Designing a minibinder against a bacterial addiction module killer protein

The surface that this binder covers on the addiction module killer protein is largely helical and rich in arginine, with phenylalanines and a serine set among the positive charges. The binder is a helical, strongly acidic protein of 91 residues. All structures and binding outcomes here are computed predictions, not experimental findings.

Target sequence: MEISFEKDYLRELFYEGKTSDRHHRYQPEIVKRYIRVINILESVEKPVDLFRFRSLHYEKLIGDKVGLESVRVNKQYRVEFKSQPSGEITICRIIDLSNHYK

Starting binder: GEEEKEIYEEFVKEAFAVIADLLEEHGVDADEMVEKLVDGKATVEEYELLISLLEEGKSKAKDPEDAAILDAAEEDFAAQAEDKAEEEAEQ

Structure prediction before any mutation:
Amino acid sequence: MEISFEKDYLRELFYEGKTSDRHHRYQPEIVKRYIRVINILESVEKPVDLFRFRSLHYEKLIGDKVGLESVRVNKQYRVEFKSQPSGEITICRIIDLSNHYK
Amino acid sequence: GEEEKEIYEEFVKEAFAVIADLLEEHGVDADEMVEKLVDGKATVEEYELLISLLEEGKSKAKDPEDAAILDAAEEDFAAQAEDKAEEEAEQ
């Protein structure tokens, strides 16, 4: 899918492996897993293809987060995103690297 | 649901078809292993064996599409193995 980042820290983590945003400091292991997850999201054509990656635990969120989708980074963190078809491509907008306990 | 399970199962079977000879050489029953993976019952040791066979299959693959299938399966199995090992260490 074609990736866009809603927040600067998400883009910085992916392209630079770090961010200057002190509210989004993650251990290097988490950043490495995040980058891997974004690369997988970029590699697939559509959200249903994410079910090939059992480790991602792809799901559509409900309740207060209805309209968001998520994939697992580890037991603590998930990537939240919105996918939207745009002609022949799907846009994947990365929203947050969020704590799983919410 | 059942659609998610079928998509995963089909992908695993596709990867195993590429490395069928390697699975046989190592005494791995492909149908039994697919069932274990789909049911989430594979052990860390079973994941590690499969990863090693996927890597060997990638090094021998002549079709770029086959190599991509094996690489995707290996990456996912590695992530599942890490998660399972963490889960076991917490017990």

At the start, the binder's helix 1 lies against target Phe51, Arg52 and Arg54, and helix 2 also reaches Arg54. Helix 4 runs past target Phe53 and Ser55, then pairs its acidic side chains with target Arg33, Arg72 and Lys75. Each trial mutates the baseline, meaning the best design so far, and is compared with it.

I7M/D76N: keep or toss, binding-wise? Toss; predicted binding worsens greatly. In the baseline, binder Ile7 in helix 1 rests on target Phe51. Binder Asp76 in helix 4 lies against target Phe53 and hydrogen-bonds to the Arg54 and Ser55 backbone and the Ser55 side chain. The variant cannot be placed reliably on the target. Neutral asparagine may accept those bonds less well than a carboxylate, although the flexible methionine could share the blame.

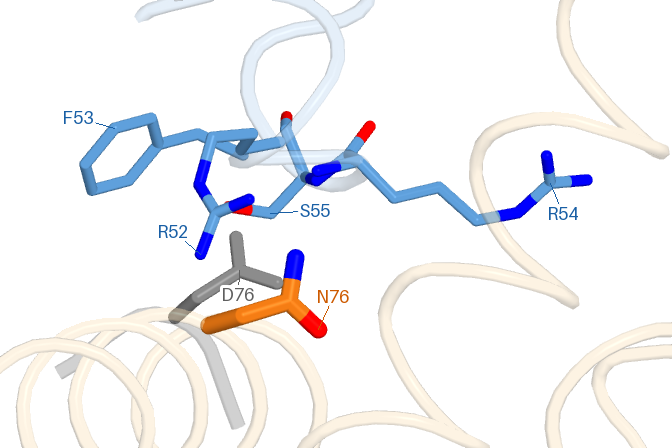
D76N beside target Arg52, Phe53, Arg54 and Ser55, with the old side chain gray, the new one orange and target residues blue. Each close-up shows one of several predicted models, with close polar atoms joined by dashes; a bond that most other predictions lack is treated as absent in the text.

Does F11I/E86L lose or gain affinity relative to the baseline? It is predicted to lose a great deal. Binder Phe11 in helix 1 leans on target Arg52, whereas Glu86 in helix 4 has no regular partner. No dependable complex emerges after the mutations. An aromatic face can associate with arginine in a way that isoleucine cannot, which may explain the loss, but removing an acid could also weaken attraction to this basic surface.

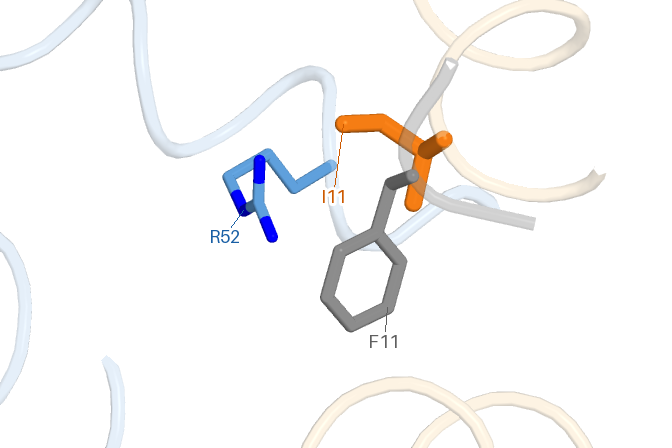
F11I with target Arg52.

What verdict would you give I7V/S59K for binding the target? Neutral; modelled binding is about flat, and the baseline stays. Valine at binder position 7 is a carbon smaller than isoleucine yet still reaches target Phe51, so a compact branched side chain seems sufficient. Binder position 59, in helix 3, makes no lasting contact as either serine or lysine.

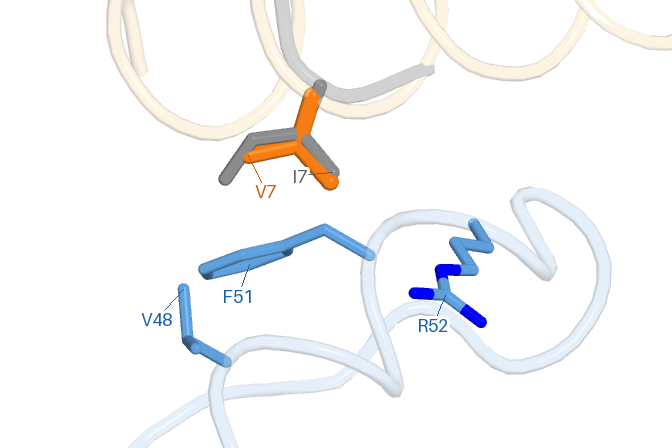
I7V near target Val48, Phe51 and Arg52.

Gain, loss or no change from E82R/E90M? A large predicted loss. Both mutations remove salt bridges from helix 4, where binder Glu82 pairs with target Arg33 and binder Glu90 with target Lys75. Glu82 also sits near the like charge of target Glu29, so arginine might look attractive, but the variant finds no convincing placement. Probably any relief is outweighed by losing the bridges and facing Arg33 with a positive charge.

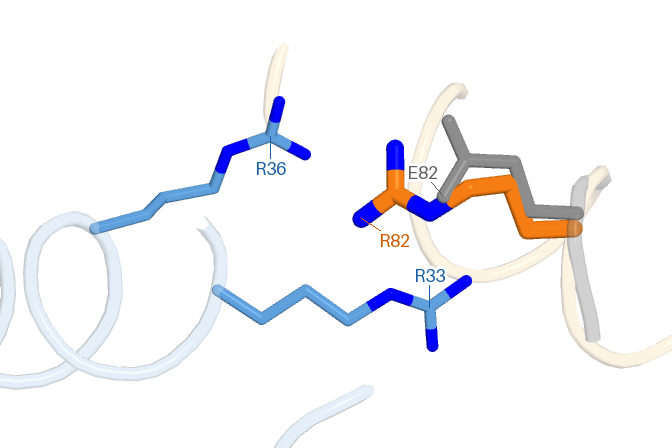
E82R near target Arg33 and Arg36, with the variant superimposed on the earlier design's pose.

How would you characterise the binding outcome of E4R/G40H? Essentially unchanged in the prediction, so neither mutation is kept. Binder position 4 in helix 1 lies against target Phe51 with either charge, suggesting that the side chain's carbon stem makes this contact. In a binder loop, His40 settles onto target Arg54, which glycine only grazes. Binder Ile7 gains contact with target Arg52 while binder Asp83 loses its bridge to target Arg33, and these changes may cancel.

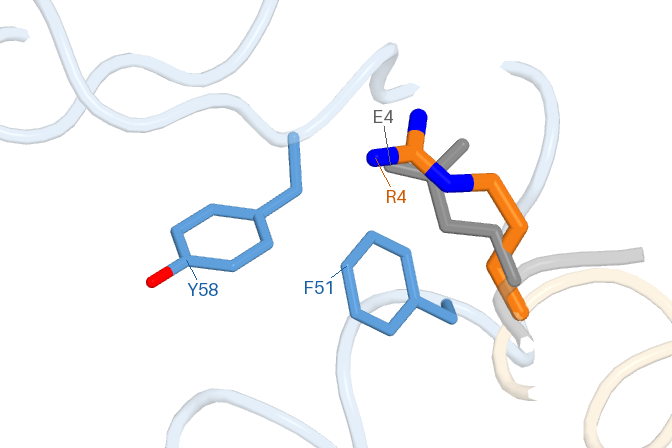
E4R with target Phe51 and Tyr58.

Is K5R/I7V harmful or helpful? Helpful, according to the prediction, and both mutations enter the baseline. Binder Val7 keeps the contact with target Phe51. Nearby in helix 1, Arg5 brushes target Arg54 where lysine has no steady contact, and binder Glu4 gains a salt bridge to that same arginine. The benefit may therefore be indirect. Since I7V is neutral alongside S59K, K5R is a plausible contributor, though it is not tested alone.

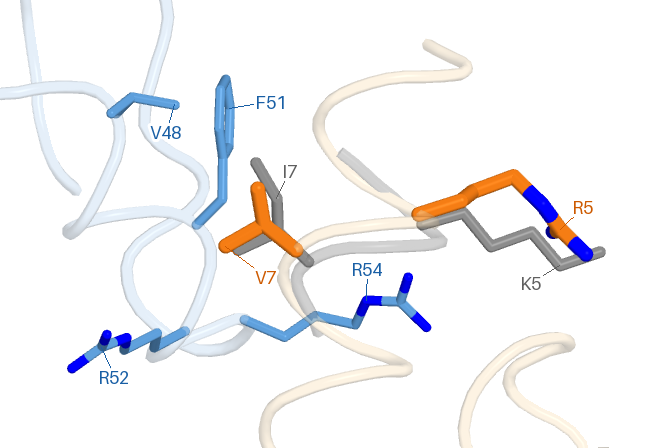
K5R and I7V among target Val48, Phe51, Arg52 and Arg54.

Y8H/L37Q: keep or toss? Toss; computed binding worsens. Histidine at binder position 8 stays against target Arg54, as tyrosine does, and adds a hydrogen bond to the target's Arg52 backbone. Gln37 in helix 2 preserves leucine's backbone hydrogen bond to Arg54, and binder Phe11 gains contact with target Phe53. However, binder Glu4 loses its bridge to Arg54. That loss, or the reduced hydrophobic bulk, may outweigh the new contacts.

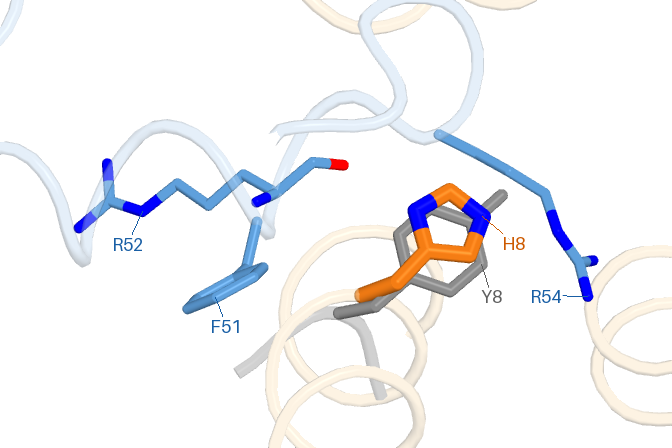
Y8H beside target Phe51, Arg52 and Arg54.

Could you tell whether F11K/E90I loses or gains affinity against the baseline? Its predicted affinity falls sharply. The mutations remove the binder's Phe11 ring from target Arg52 and its Glu90 carboxylate from target Lys75, leaving no trustworthy bound arrangement. Lysine would bring a positive charge toward Arg52, and isoleucine cannot form a salt bridge, so either mutation could be responsible.

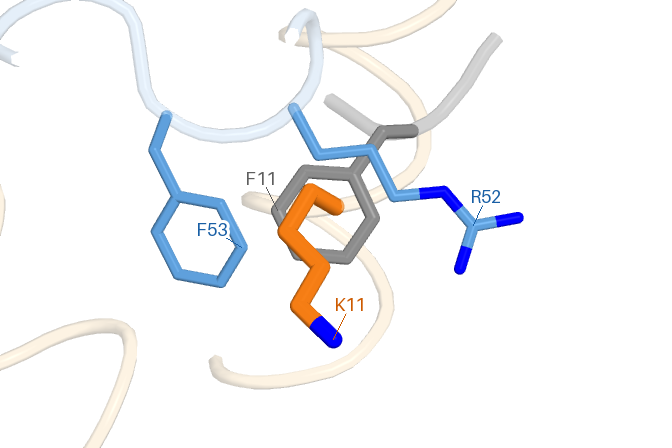
F11K with target Arg52 and Phe53.

What is your verdict on F11L/A79I? Unfavourable; modelled binding goes far down. Leucine keeps binder position 11 hydrophobic but offers target Arg52 no aromatic ring. Isoleucine adds bulk in helix 4, where binder Ala79 only skims target Arg36 and Ser55. The variant's position on the target is too uncertain to read contacts from, so the missing ring and the size of isoleucine both remain possible causes.

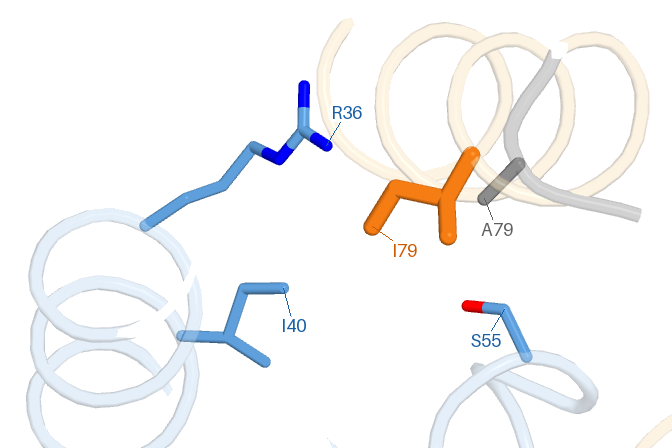
A79I near target Arg36, Ile40 and Ser55.

Does E75K/E82V bring a gain, a loss or no change? A large computed loss. In the baseline, binder Glu75 and Glu82 on helix 4 form salt bridges with target Arg36 and Arg33, respectively. Their replacements hardly reach those arginines. With one charge reversed and the other erased, the likely explanation is that this face of the helix no longer complements the target's positive patch.

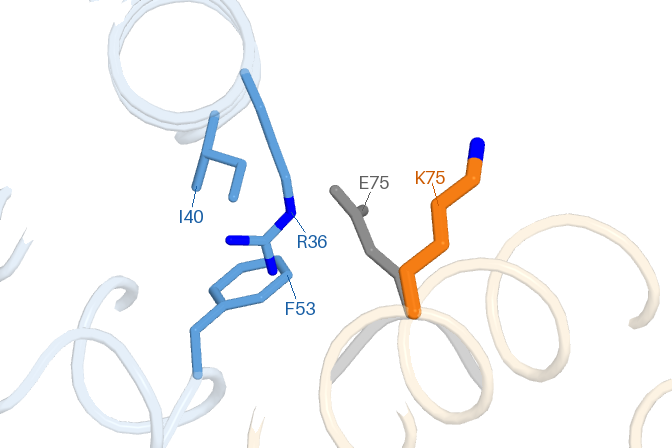
E75K with target Arg36, Ile40 and Phe53.

How would you describe binding after E6R/Y47F? Improved, in the prediction, and this variant becomes the baseline. Neither binder position 6 in helix 1 nor position 47 in helix 3 holds a contact with the target, before or after mutation. The visible change is that binder Tyr8 now also rests against target Arg52. A subtle adjustment of the helices is conceivable, but the contacts do not establish why these mutations help.

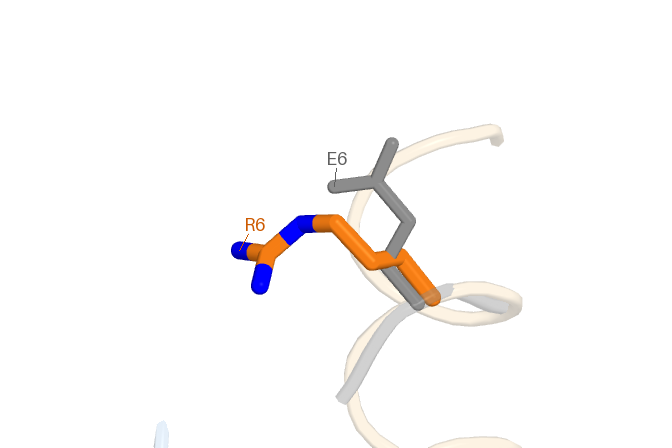
E6R, with no target residue close enough to be drawn.

Is V7R/V38P helpful or harmful? Very harmful to predicted binding. Binder Arg7 retains valine's contact with target Phe51 and extends to Val48, but binder Glu3 loses its hold on both, as though displaced by the longer side chain. Pro38 keeps the backbone hydrogen bond that binder Val38 makes to target Arg54. Proline can nonetheless strain a helix, so the cost could lie in helix 2 as well as in putting a charge on a hydrophobic patch.

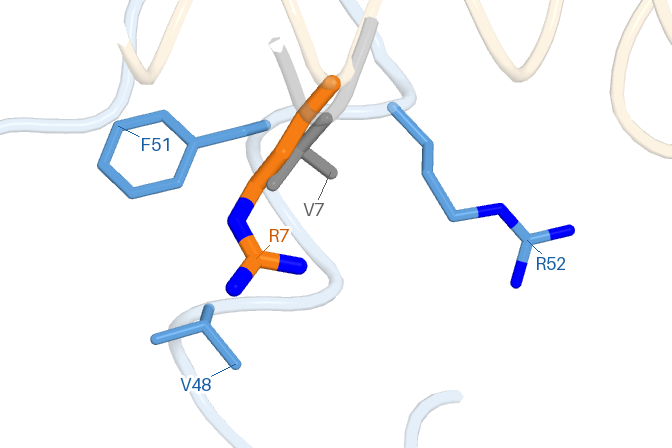
V7R beside target Val48, Phe51 and Arg52.

Would you keep or toss Y8W/L37A? Toss; binding is expected to be much worse. Binder Tyr8 fits against target Arg52 and Arg54, and binder Leu37 makes a backbone hydrogen bond to Arg54. The variant has no well-defined binding geometry. Tryptophan may be too large for the tyrosine's place, while alanine, although capable of the same backbone bond, may give helix 2 less support.

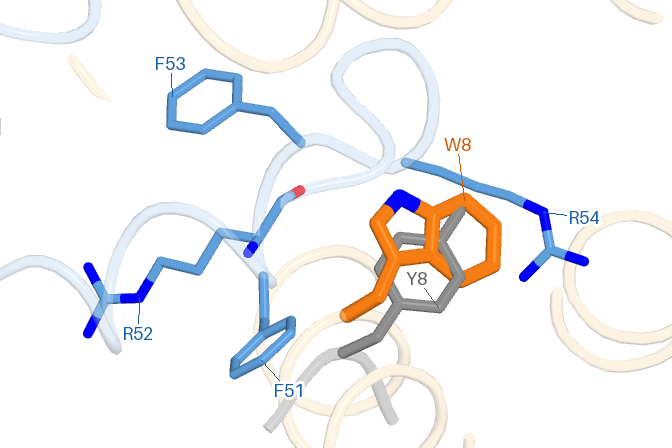
Y8W among target Phe51, Arg52, Phe53 and Arg54.

Relative to the baseline, does F11L/A72D gain or lose affinity? It loses heavily in the model, and the binder sits differently on the target. Binder position 11 leaves target Arg52 for Arg36, Ile40 and Phe53. Binder position 72 in helix 4, which touches target Phe53 as alanine, forms a salt bridge with target Arg33 as aspartate. These new contacts belong to a rearranged interface and apparently cannot make up for the original fit.

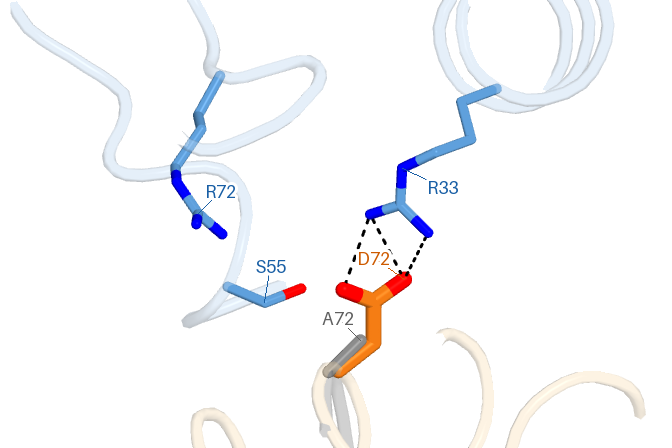
A72D with target Arg33, Ser55 and Arg72, the old binder superimposed on the new pose.

What verdict does V18I/A79V earn? Favourable; predicted binding goes up, and both mutations join the baseline. Binder Val79 sits firmly against target Arg36 and Ser55, which alanine scarcely reaches, and binder Asp76 gains a salt bridge to Arg36. Position 18 in helix 1 has no stable target contact either way. Valine plausibly fills a gap, although Ile18 may help indirectly. The earlier A79I comes paired with F11L, so it sets no firm size limit.

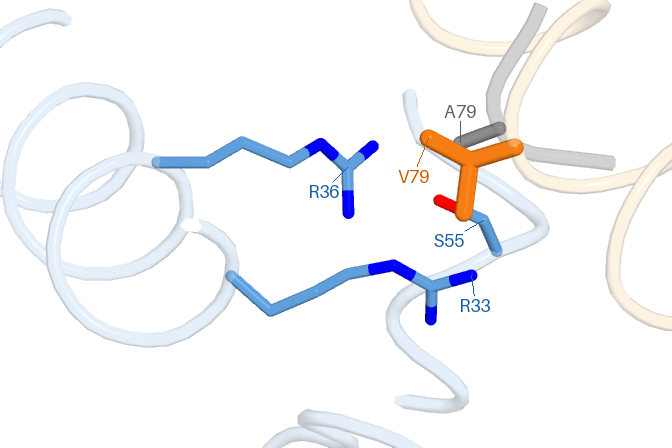
A79V near target Arg33, Arg36 and Ser55.

Gain, loss or no change with E75W/E90Y? A predicted loss. Binder Trp75 spreads over target Arg36, Ile40 and Leu56 but gives up glutamate's salt bridge to Arg36, and binder Tyr90 lets go of target Lys75. Binder Asp76 also loses its bridge to Arg36, and Val79 its packing there. New bridges from binder Asp71 to target Arg36 and binder Glu4 to target Arg54 seem insufficient compensation, even with the broader hydrophobic contact.

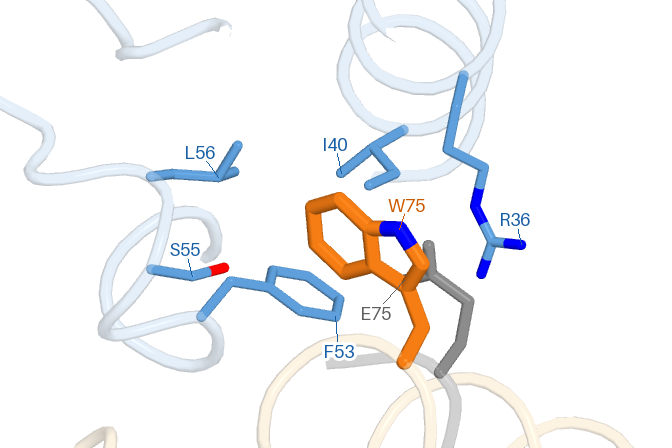
E75W among target Arg36, Ile40, Phe53, Ser55 and Leu56.

How would you characterise the effect of E3P/D76E? Severely impaired binding, as modelled. Proline drops the contact of binder Glu3, near the start of helix 1, with target Val48. Binder Glu76 keeps aspartate's hydrogen bonds and salt bridge and now presses on target Ser55, but binder Gln80 comes away from target Arg54 and Ser55. Target Arg52 also exchanges binder Tyr8 for Val7. Glutamate's extra methylene may nudge helix 4 out of place, though proline could contribute.

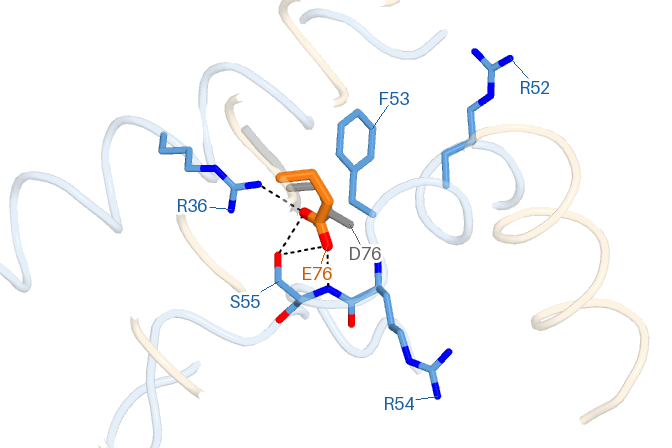
D76E beside target Arg36, Arg52, Phe53, Arg54 and Ser55.

Is D76E/V79A harmful or helpful? Strongly harmful, by prediction. Binder Glu76 again keeps the hydrogen bonds, but here loses the bridge to target Arg36, and Ala79 retains little of valine's contact with target Arg36 and Ser55. Binder Glu75 stops packing against Arg36, and binder Gln80 against target Arg54. Both trials containing D76E fare poorly, which suggests that length matters at this position, although neither isolates it.

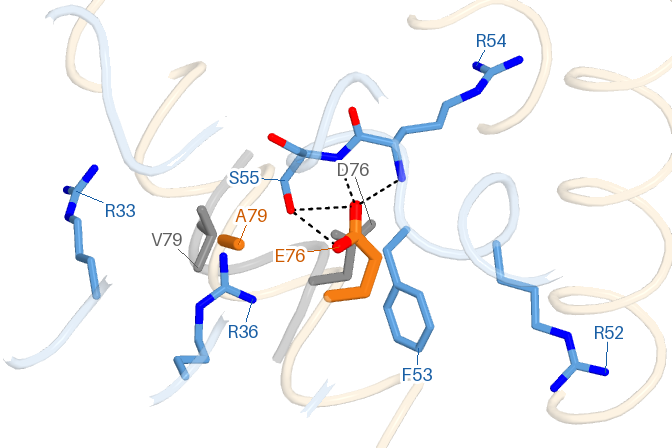
D76E and V79A with target Arg33, Arg36, Arg52, Phe53, Arg54 and Ser55.

The best design overall carries K5R/E6R/I7V/V18I/Y47F/A79V and is predicted to bind far better than the starting binder.

Final sequence: GEEERRVYEEFVKEAFAIIADLLEEHGVDADEMVEKLVDGKATVEEFELLISLLEEGKSKAKDPEDAAILDAAEEDFAVQAEDKAEEEAEQ

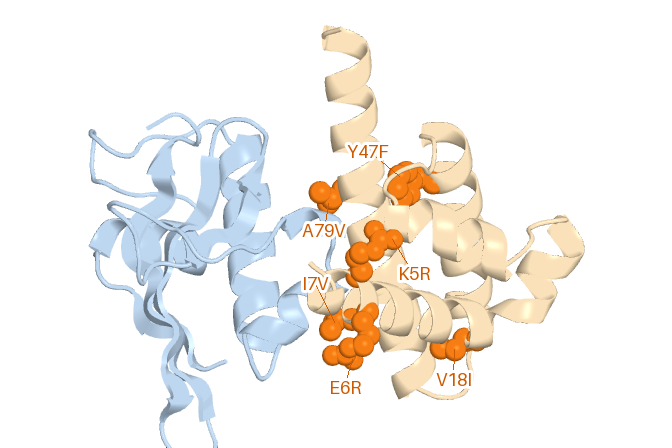
The whole final complex, with the target pale blue, the binder pale orange and side chains that differ from the start as orange spheres.

Against this target, the predictions favour an acidic face on binder helix 4. Glu75 and Asp76 pair with target Arg36, Glu82 and Asp83 with target Arg33, Asp83 also with target Arg72, and Glu86 and Glu90 with target Lys75. Binder position 76 appears best as aspartate, short and charged, hydrogen-bonding at target Arg54 and Ser55. Around it, the favoured binder has alanine at 72 against target Phe53, valine at 79 against target Arg36 and Ser55, and glutamine at 80 against target Arg54 and Ser55.

On helix 1, they favour a compact hydrophobic residue at 7 for target Phe51, with the aromatic rings of Tyr8 and Phe11 against the target's arginines, while helix 2 supplies a backbone hydrogen bond to target Arg54. Since the mutations come in pairs, individual preferences remain inferences. The pattern argues against stripping or reversing the interface acids of helix 4, lengthening Asp76, replacing Tyr8 or Phe11, or putting charges at binder positions 7 and 72, even when the replacement offers a new contact of its own.